# Substitutions in a minibinder against a DUF4268 domain-containing protein

The target was a DUF4268 domain-containing protein from Chloroflexota.

Target sequence: MRCSEFMRALPDTVERYLPPERRHLHHRVWTFGCQLYEENPRLHYEIVRTSLRFGDRLELGLHFESRSPRVNQALLAFFQAHLVEIKATLGPGFEAEPWDRGWTKVYETVPLEPYNRDFLERVGRRMAEIIIVLHPMFITACQSL

Starting binder sequence: MPKPTDEEAEADLLFELNETPEFDGPVVSVTIRAISDPDEEFRTYTVTVEDEDGEISEPVDKELKLAQMR

This is the structural model for those sequences.
Amino acid sequence: MRCSEFMRALPDTVERYLPPERRHLHHRVWTFGCQLYEENPRLHYEIVRTSLRFGDRLELGLHFESRSPRVNQALLAFFQAHLVEIKATLGPGFEAEPWDRGWTKVYETVPLEPYNRDFLERVGRRMAEIIIVLHPMFITACQSL
Amino acid sequence: MPKPTDEEAEADLLFELNETPEFDGPVVSVTIRAISDPDEEFRTYTVTVEDEDGEISEPVDKELKLAQMR
């Protein structure tokens, strides 16, 4: 399937692997990515293709892209304080860092594979696992703002 | 991290449009006709495409996220 078809299929695919209490996420899809969010579209989970020129990888993570760099940094600091636990639960490839224009994120990257049903299911399942682990922490972090 | 140049955006769009079933044959060029920034996260490009037969498409809108650049 095409990259855009893959990204469009991700919201429903992720939702099939989520528990019922998490099956109310909104989404935004564009050519190279997909976002899933509960309330604030700027604080969202994202699946995104990285730049073609730096290798073919897919990023999966939780992004803090609010218009307030202070909010983004506070959320990052919360997740950085738990990064050892996150790595133990989700794998050693997870990072928590600033990236662009005051935005911050908690993420991993995986090798890009052919856009097919098998890869779609694996990416969708992995994103659901990430949401299950990170979302209770995100709720707690937001309450501490 | 600066916003993508128009050349970088055209390259990414050309690649994607050749993966999309919207056109019967290979797209050989993409031309940006308009740019709109609905918010700081995304930019919308209105583009036309040229196929191998020299046929020019109707304008289409494509979004790119502004966070990535070369």

All structures and effects on binding described here were predicted by computation, and none was measured.

Round 1. F42Q replaced a phenylalanine in the binder's second strand that lay against target R28, W30 and Q35. The substitution was predicted to make the binder much looser than the running best, at this point the starting design. The variant could not be placed on the target reliably. Glutamine probably could not supply the flat, nonpolar face that suits a tryptophan ring and the stem of an arginine.

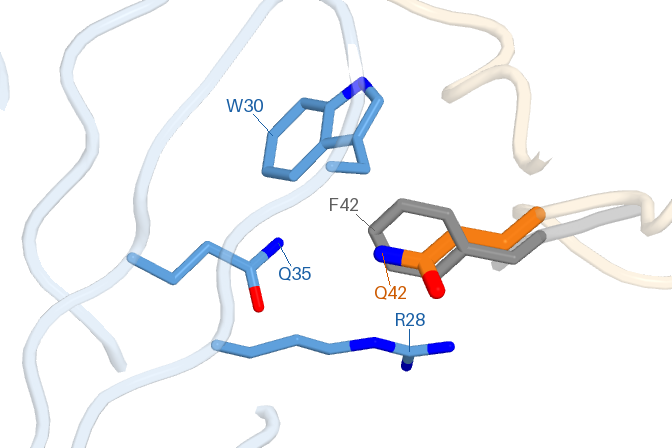
F42Q laid onto the earlier design's pose, with the old side chain in gray, the new one in orange and target R28, W30 and Q35 in blue. Only one of the repeated predictions is pictured each time, with dashes for its possible hydrogen bonds; the text counts only contacts that most of the models share.

Round 2. F42Y added a hydroxyl to the same binder ring, next to target R28, W30 and Q35. The modelled interaction lost a great deal of strength against the running best, and again no dependable binding geometry emerged. An aromatic ring alone was therefore not enough. Together with the glutamine result, this suggested a close-fitting site with little tolerance for a polar group.

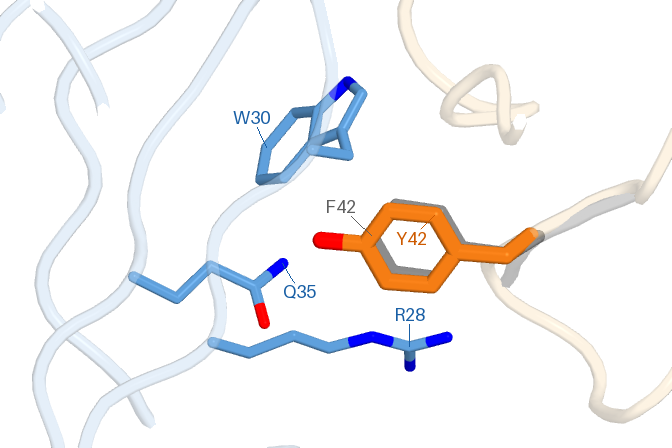
F42Y superimposed on the earlier design's pose, beside target R28, W30 and Q35.

Round 3. E63H changed a glutamate in the binder's third strand that formed a salt bridge with target R28. The prediction was a worse binder, and the starting design was retained. The variant's position on the target was uncertain, so no new contacts could be assigned. A mostly neutral histidine would presumably be a poorer partner than a carboxylate for the positively charged arginine.

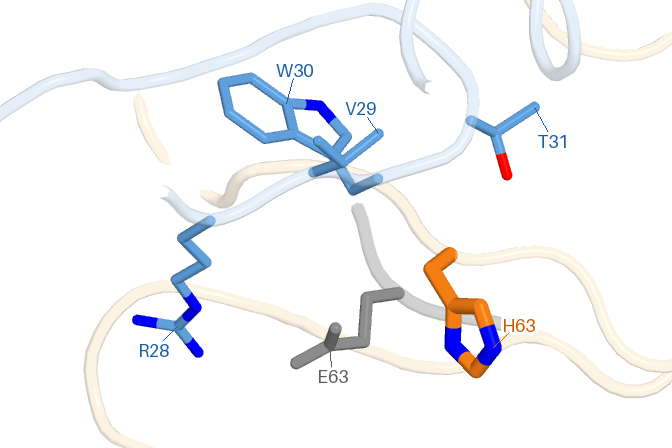
E63H with target R28, V29, W30 and T31.

Round 4. R70E reversed the charge of the binder's C-terminal residue, which rested against the likewise positive target R53. With this substitution the computed complex held about as well as before, and the running best was unchanged. The glutamate lay near target E97, so the tail may simply have exchanged one electrostatic repulsion for another.

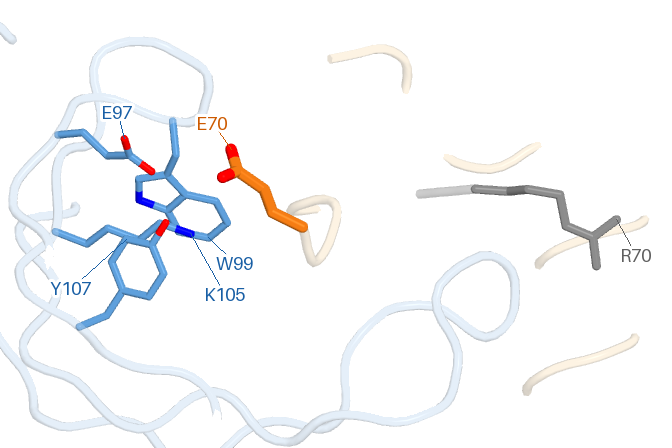
R70E, with the old binder laid onto the new pose, near target E97, W99, K105 and Y107.

Round 5. E41D and K62I were made together. Binder E41, in a loop, hydrogen-bonded to target Q35 and touched W103, but sat close to the target's acidic E46 and E65. Binder K62, in the third strand, only grazed target T31. The pair was predicted to make the binder much tighter, and the variant became the running best. D41 stayed against target W103 and formed salt bridges with R42 and R101, while I62 settled onto target T31 and F32. Elsewhere, binder E16 paired with target R49, and binder T20 and P21 engaged target C3, the proline through a backbone hydrogen bond. Binder L66 lost its backbone bond to target R101, and binder A67 left target W103. The shorter acid plausibly traded repulsion for attraction while isoleucine added nonpolar packing, but their contributions could not be separated.

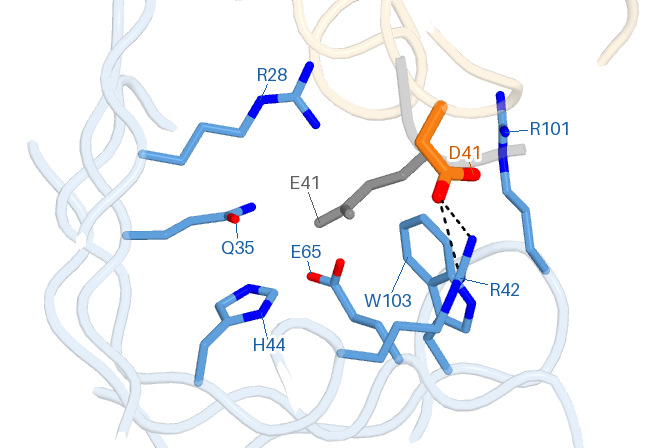
E41D among target R28, Q35, R42, H44, E65, R101 and W103.

Round 6. K65T shortened a third-strand lysine that lay along target W30, E46 and W103 and formed salt bridges with target E46 and E65. The variant's predicted interaction fell far below that of the running best. Threonine touched only target W30. Binder D41 also lost its salt bridge to target R101, and binder E63 its backbone bond to target T31. The site apparently needed both the length and the charge of lysine, to pass the tryptophans and reach the acidic pair.

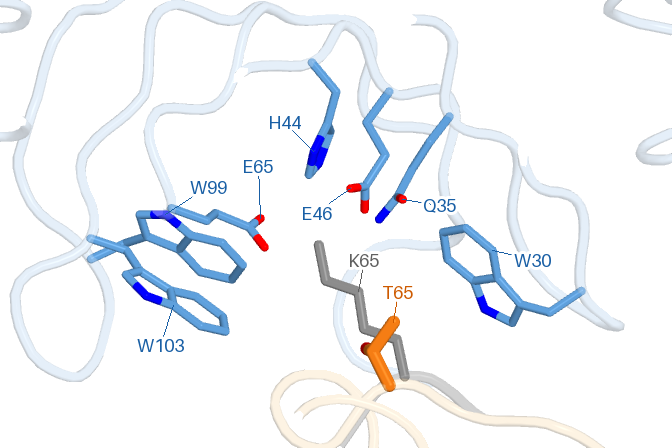
K65T with target W30, E46, E65, W103 and neighbouring residues.

Round 7. Q68I altered a glutamine in the binder's C-terminal loop that touched target W30 and V48 and hydrogen-bonded to W30 and the backbone of R49. The computed result was essentially no change in binding, and the substitution was not kept. I68 instead contacted target D100, including through a backbone hydrogen bond, and binder L66 regained its bond to target R101. The links from binder E16 to target R49 and from the binder E63 backbone to target T31 were lost. Gains and losses may have cancelled.

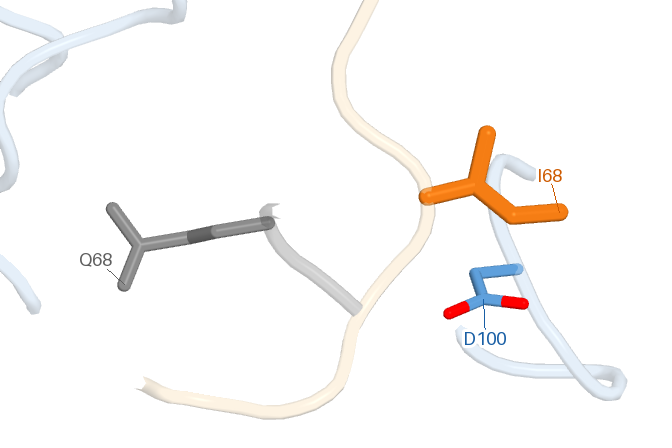
Q68I beside target D100, with the old binder superimposed on the new pose.

Round 8. E40W replaced a binder loop glutamate that formed salt bridges with target R42 and R67. Owing to this substitution, the modelled complex weakened. The tryptophan lay against target P41, R42 and W103 and hydrogen-bonded to target E65, but binder D41 no longer paired with target R42, and binder K65 lost touch with target W103. The added packing seemingly did not make up for the lost charge pairing at this basic patch.

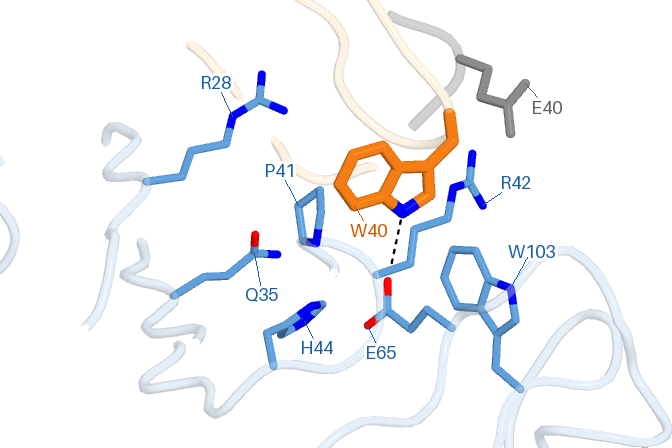
E40W with target P41, R42, E65, W103 and nearby residues.

Round 9. Q68W put a large aromatic side chain in place of the binder glutamine that contacted target W30, V48 and the R49 backbone. It was expected to make the binder neither tighter nor looser than the running best, and was not carried forward. W68 kept a hydrogen bond to the target R49 backbone and rested on target F32, T50 and S51. Binder E16 gained hydrogen bonds to target S51 and L52, while binder E63 lost its backbone bond to target T31. As with isoleucine, the tail appeared to find a different arrangement of similar value.

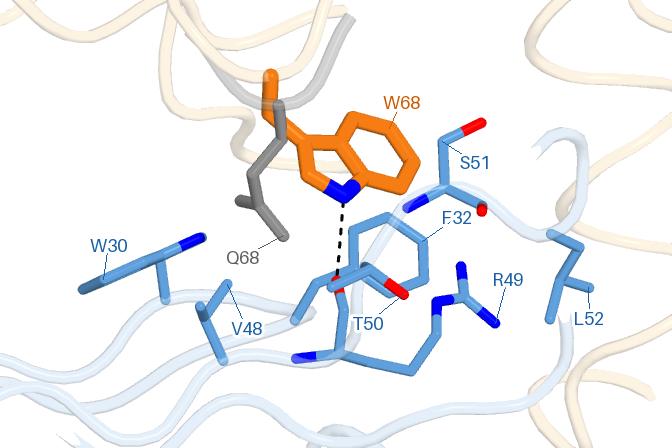
Q68W with target W30, F32 and the stretch from V48 to L52.

Round 10. E22T changed a glutamate in the loop after the binder's helix. It had touched target C3, S4 and T31, hydrogen-bonding to the backbone of C3 and S4 and to the S4 side chain. The variant's computed interaction lost strength against the running best. Threonine contacted only target R2, binder T20 lost its hold on target F32 and R49, and binder P21 lost its backbone bond to target C3. The long carboxylate side chain probably anchored this loop to the target's N-terminal segment.

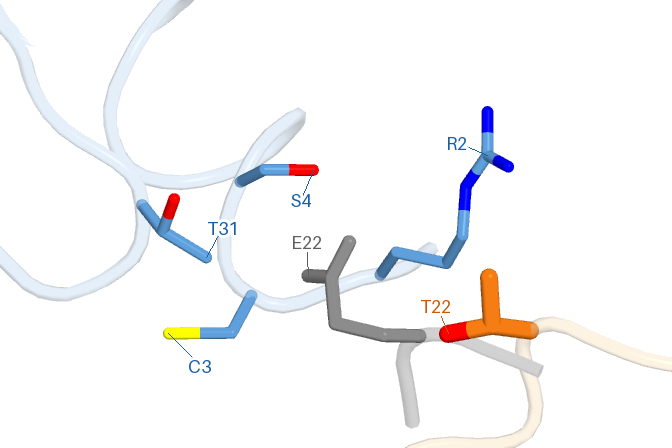
E22T with target R2, C3, S4 and T31.

Round 11. T20G removed a side chain from the same binder loop, one that sat against target C3 and F32 and hydrogen-bonded to target R49. The predicted outcome was a worse binder. Glycine made no consistent contact with the target, and the backbone bond between binder P21 and target C3 disappeared. Besides giving up the threonine's own contacts, glycine may have left the loop too flexible to hold its neighbour in place.

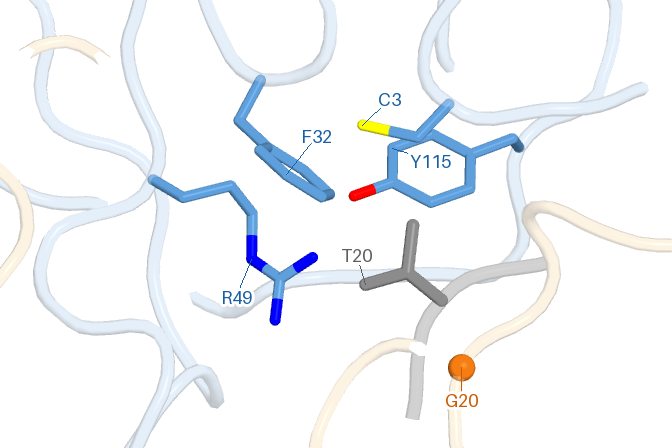
T20G with target C3, F32, R49 and Y115.

Round 12. D12F replaced an aspartate in the binder's helix that formed a salt bridge with target R53. With this substitution the predicted complex strengthened, and the variant became the running best. The phenylalanine itself had no persistent partner on the target. Binder R70 came to rest on target R101, binder E19 lay near the like-charged target D56, and binder Q68 lost its bond to the target R49 backbone. These contacts did not explain the improvement.

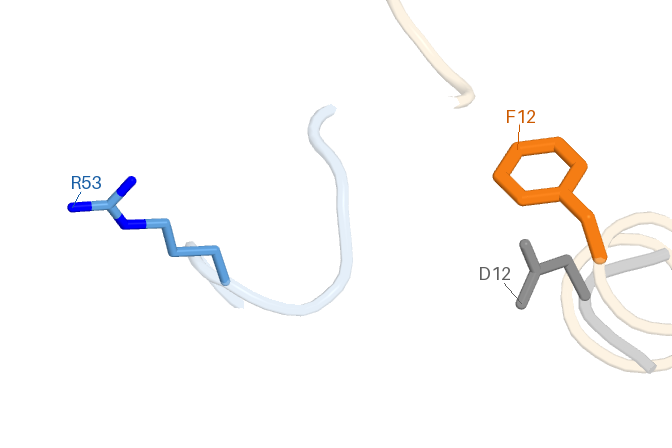
D12F with target R53.

Round 13. E22D shortened by one methylene the binder glutamate that hydrogen-bonded to target C3 and S4 and touched T31. Relative to the running best, it was predicted to make the binder looser. Aspartate still bonded to the target C3 backbone and picked up target R2, but no longer reached S4 or T31. Binder P21 left target Y115, although binder Q68 recovered its bond to the target R49 backbone. Since neither threonine nor aspartate matched glutamate, reach appeared to matter here, and charge alone did not suffice.

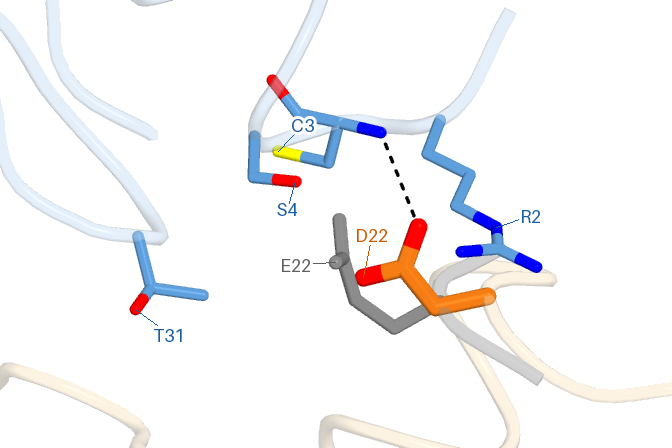
E22D with target R2, C3, S4 and T31.

Round 14. L64V trimmed a leucine in the binder's third strand that lay against target F32. The modelled interaction gained strength over the running best, and the substitution was carried forward. Valine touched the same target residue, so the contacts offered no explanation. One possibility was that valine, a β-branched residue well suited to strands, steadied this segment in its bound shape.

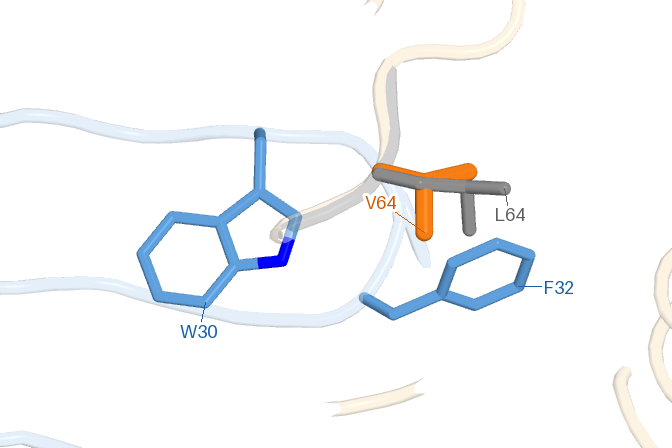
L64V with target W30 and F32.

Round 15. F12W enlarged the phenylalanine in the binder's helix, which had no lasting contact with the target. The prediction was a better binder, which became the running best. Tryptophan reached target F32, binder L17 joined it there, and binder E19 gained a backbone hydrogen bond to target R49. The larger ring probably spanned a gap that aspartate and phenylalanine could not, helping to seat the helix against the target.

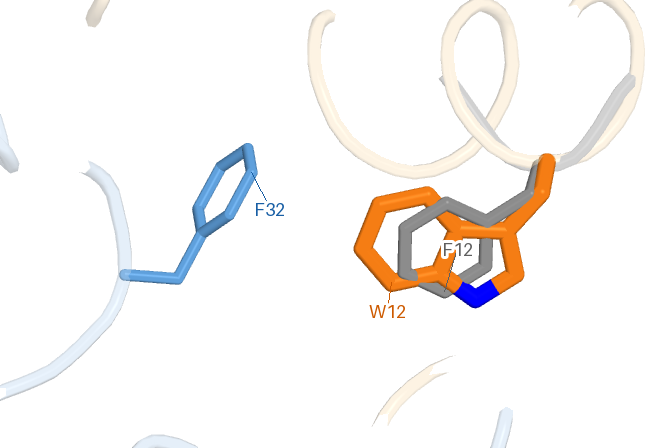
F12W with target F32.

Round 16. F15V replaced another helix phenylalanine that lacked a regular target partner. The computed complex remained about as stable as before, and the running best was retained. Valine touched target L52, as did binder E19. This added packing was perhaps too peripheral to matter.

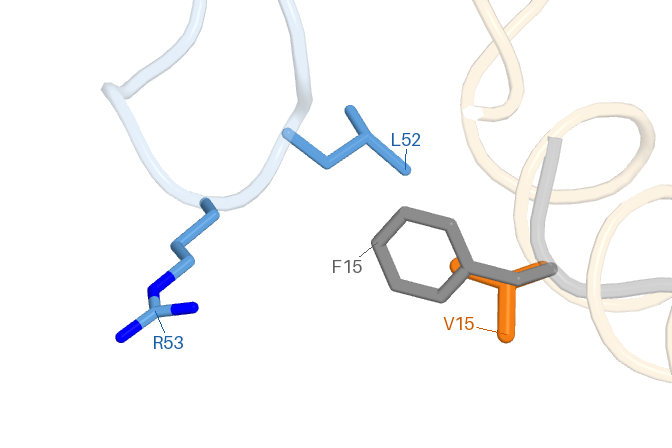
F15V with target L52 and R53.

Round 17. F15Y added a hydroxyl to that same unengaged binder phenylalanine. It was predicted to leave the binder neither tighter nor looser, and was not adopted. Tyrosine, like valine, met target L52. The similar results for small and large side chains suggested that binder position 15 contributed little.

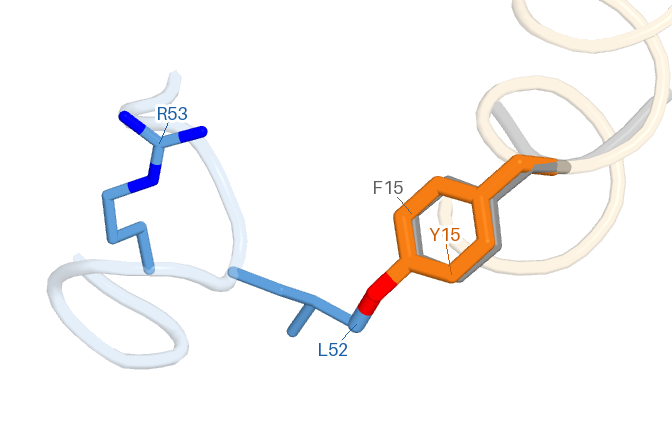
F15Y with target L52 and R53.

Round 18. E16L and R70Y were made together. Binder E16, in the helix, lay against target F32 and formed a salt bridge with target R49. Binder R70 paired with target D100 while resting on the like-charged R101. The variant's predicted interaction lost strength against the running best. Leucine kept only the contact with target F32, and tyrosine merely brushed target R53. Binder E19 also lost its salt bridge to target R49, binder L17 left target F32, and binder M1 left target R101. Lost charge pairing around target R49 was a plausible cause. However, neither substitution was tested alone, and the tolerance of R70E had been seen in an earlier design with different tail contacts.

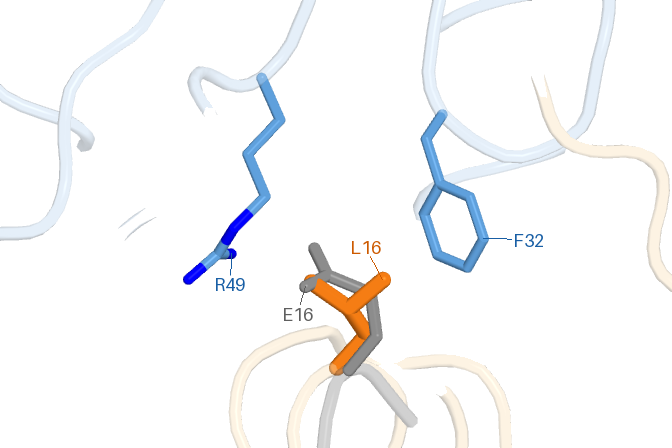
E16L with target F32 and R49.

Round 19. F42A and A67H were combined. Binder F42 lay against target R28 and W30, and binder A67, in the C-terminal loop, against target W99 and W103. Owing to the pair, the modelled complex weakened greatly, and neither was kept. Histidine preserved the contacts at position 67, whereas A42 no longer engaged the target consistently. Binder E19 gained target L52 but lost its salt bridge to R49, binder L17 left target F32, and binder K65 packed less against target E46. Removal of the phenylalanine ring was the likelier cause, given rounds 1 and 2, although an effect of the histidine could not be excluded.

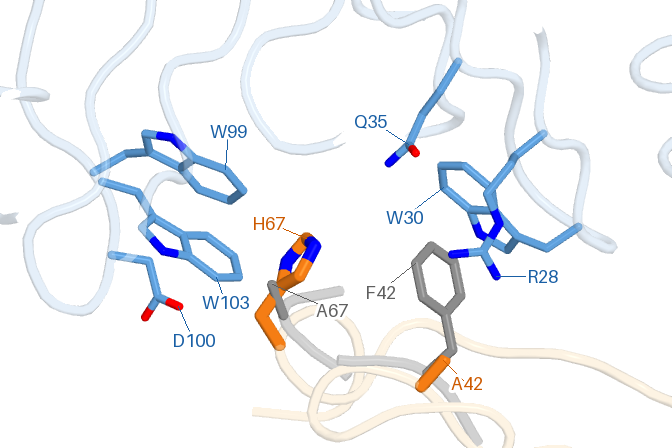
F42A and A67H with target R28, W30, Q35, W99, D100 and W103.

The best design overall was the variant from round 15, which differed from the start by D12W, E41D, K62I and L64V. It was predicted to bind far better than the starting design, and its interface was modelled with confidence.

Final binder sequence: MPKPTDEEAEAWLLFELNETPEFDGPVVSVTIRAISDPDEDFRTYTVTVEDEDGEISEPVDIEVKLAQMR

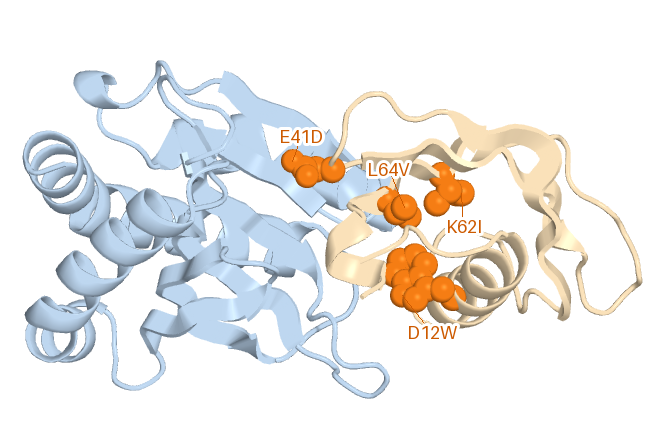
The whole final complex, with the target in pale blue, the binder in pale orange and the side chains that differ from the start as orange spheres.

The predictions favored a binder that covered the target's W30 and F32 with nonpolar side chains and matched the charges around them. Beside target W30 and R28, this meant phenylalanine at binder position 42. Around target F32, it meant tryptophan at 12 and valine at 64, along with isoleucine at 62, which was assessed only together with aspartate at 41. Lysine was preferred at binder position 65, facing target E46 and E65. Acids suited the target's arginines: binder E63 for R28, binder E40 for R42 and R67, and, less certainly, binder D41 for R42 and binder E16 for R49. At the target's N-terminal segment, the preferred binder residues were threonine at 20 and a full-length glutamate at 22. Binder positions 15 and 68 tolerated the replacements tried, as did 70 in the starting design. The changes to avoid, by these predictions, were polar groups at binder position 42, shorter side chains at 20, 22 or 65, and loss of the negative charge at 40 or 63.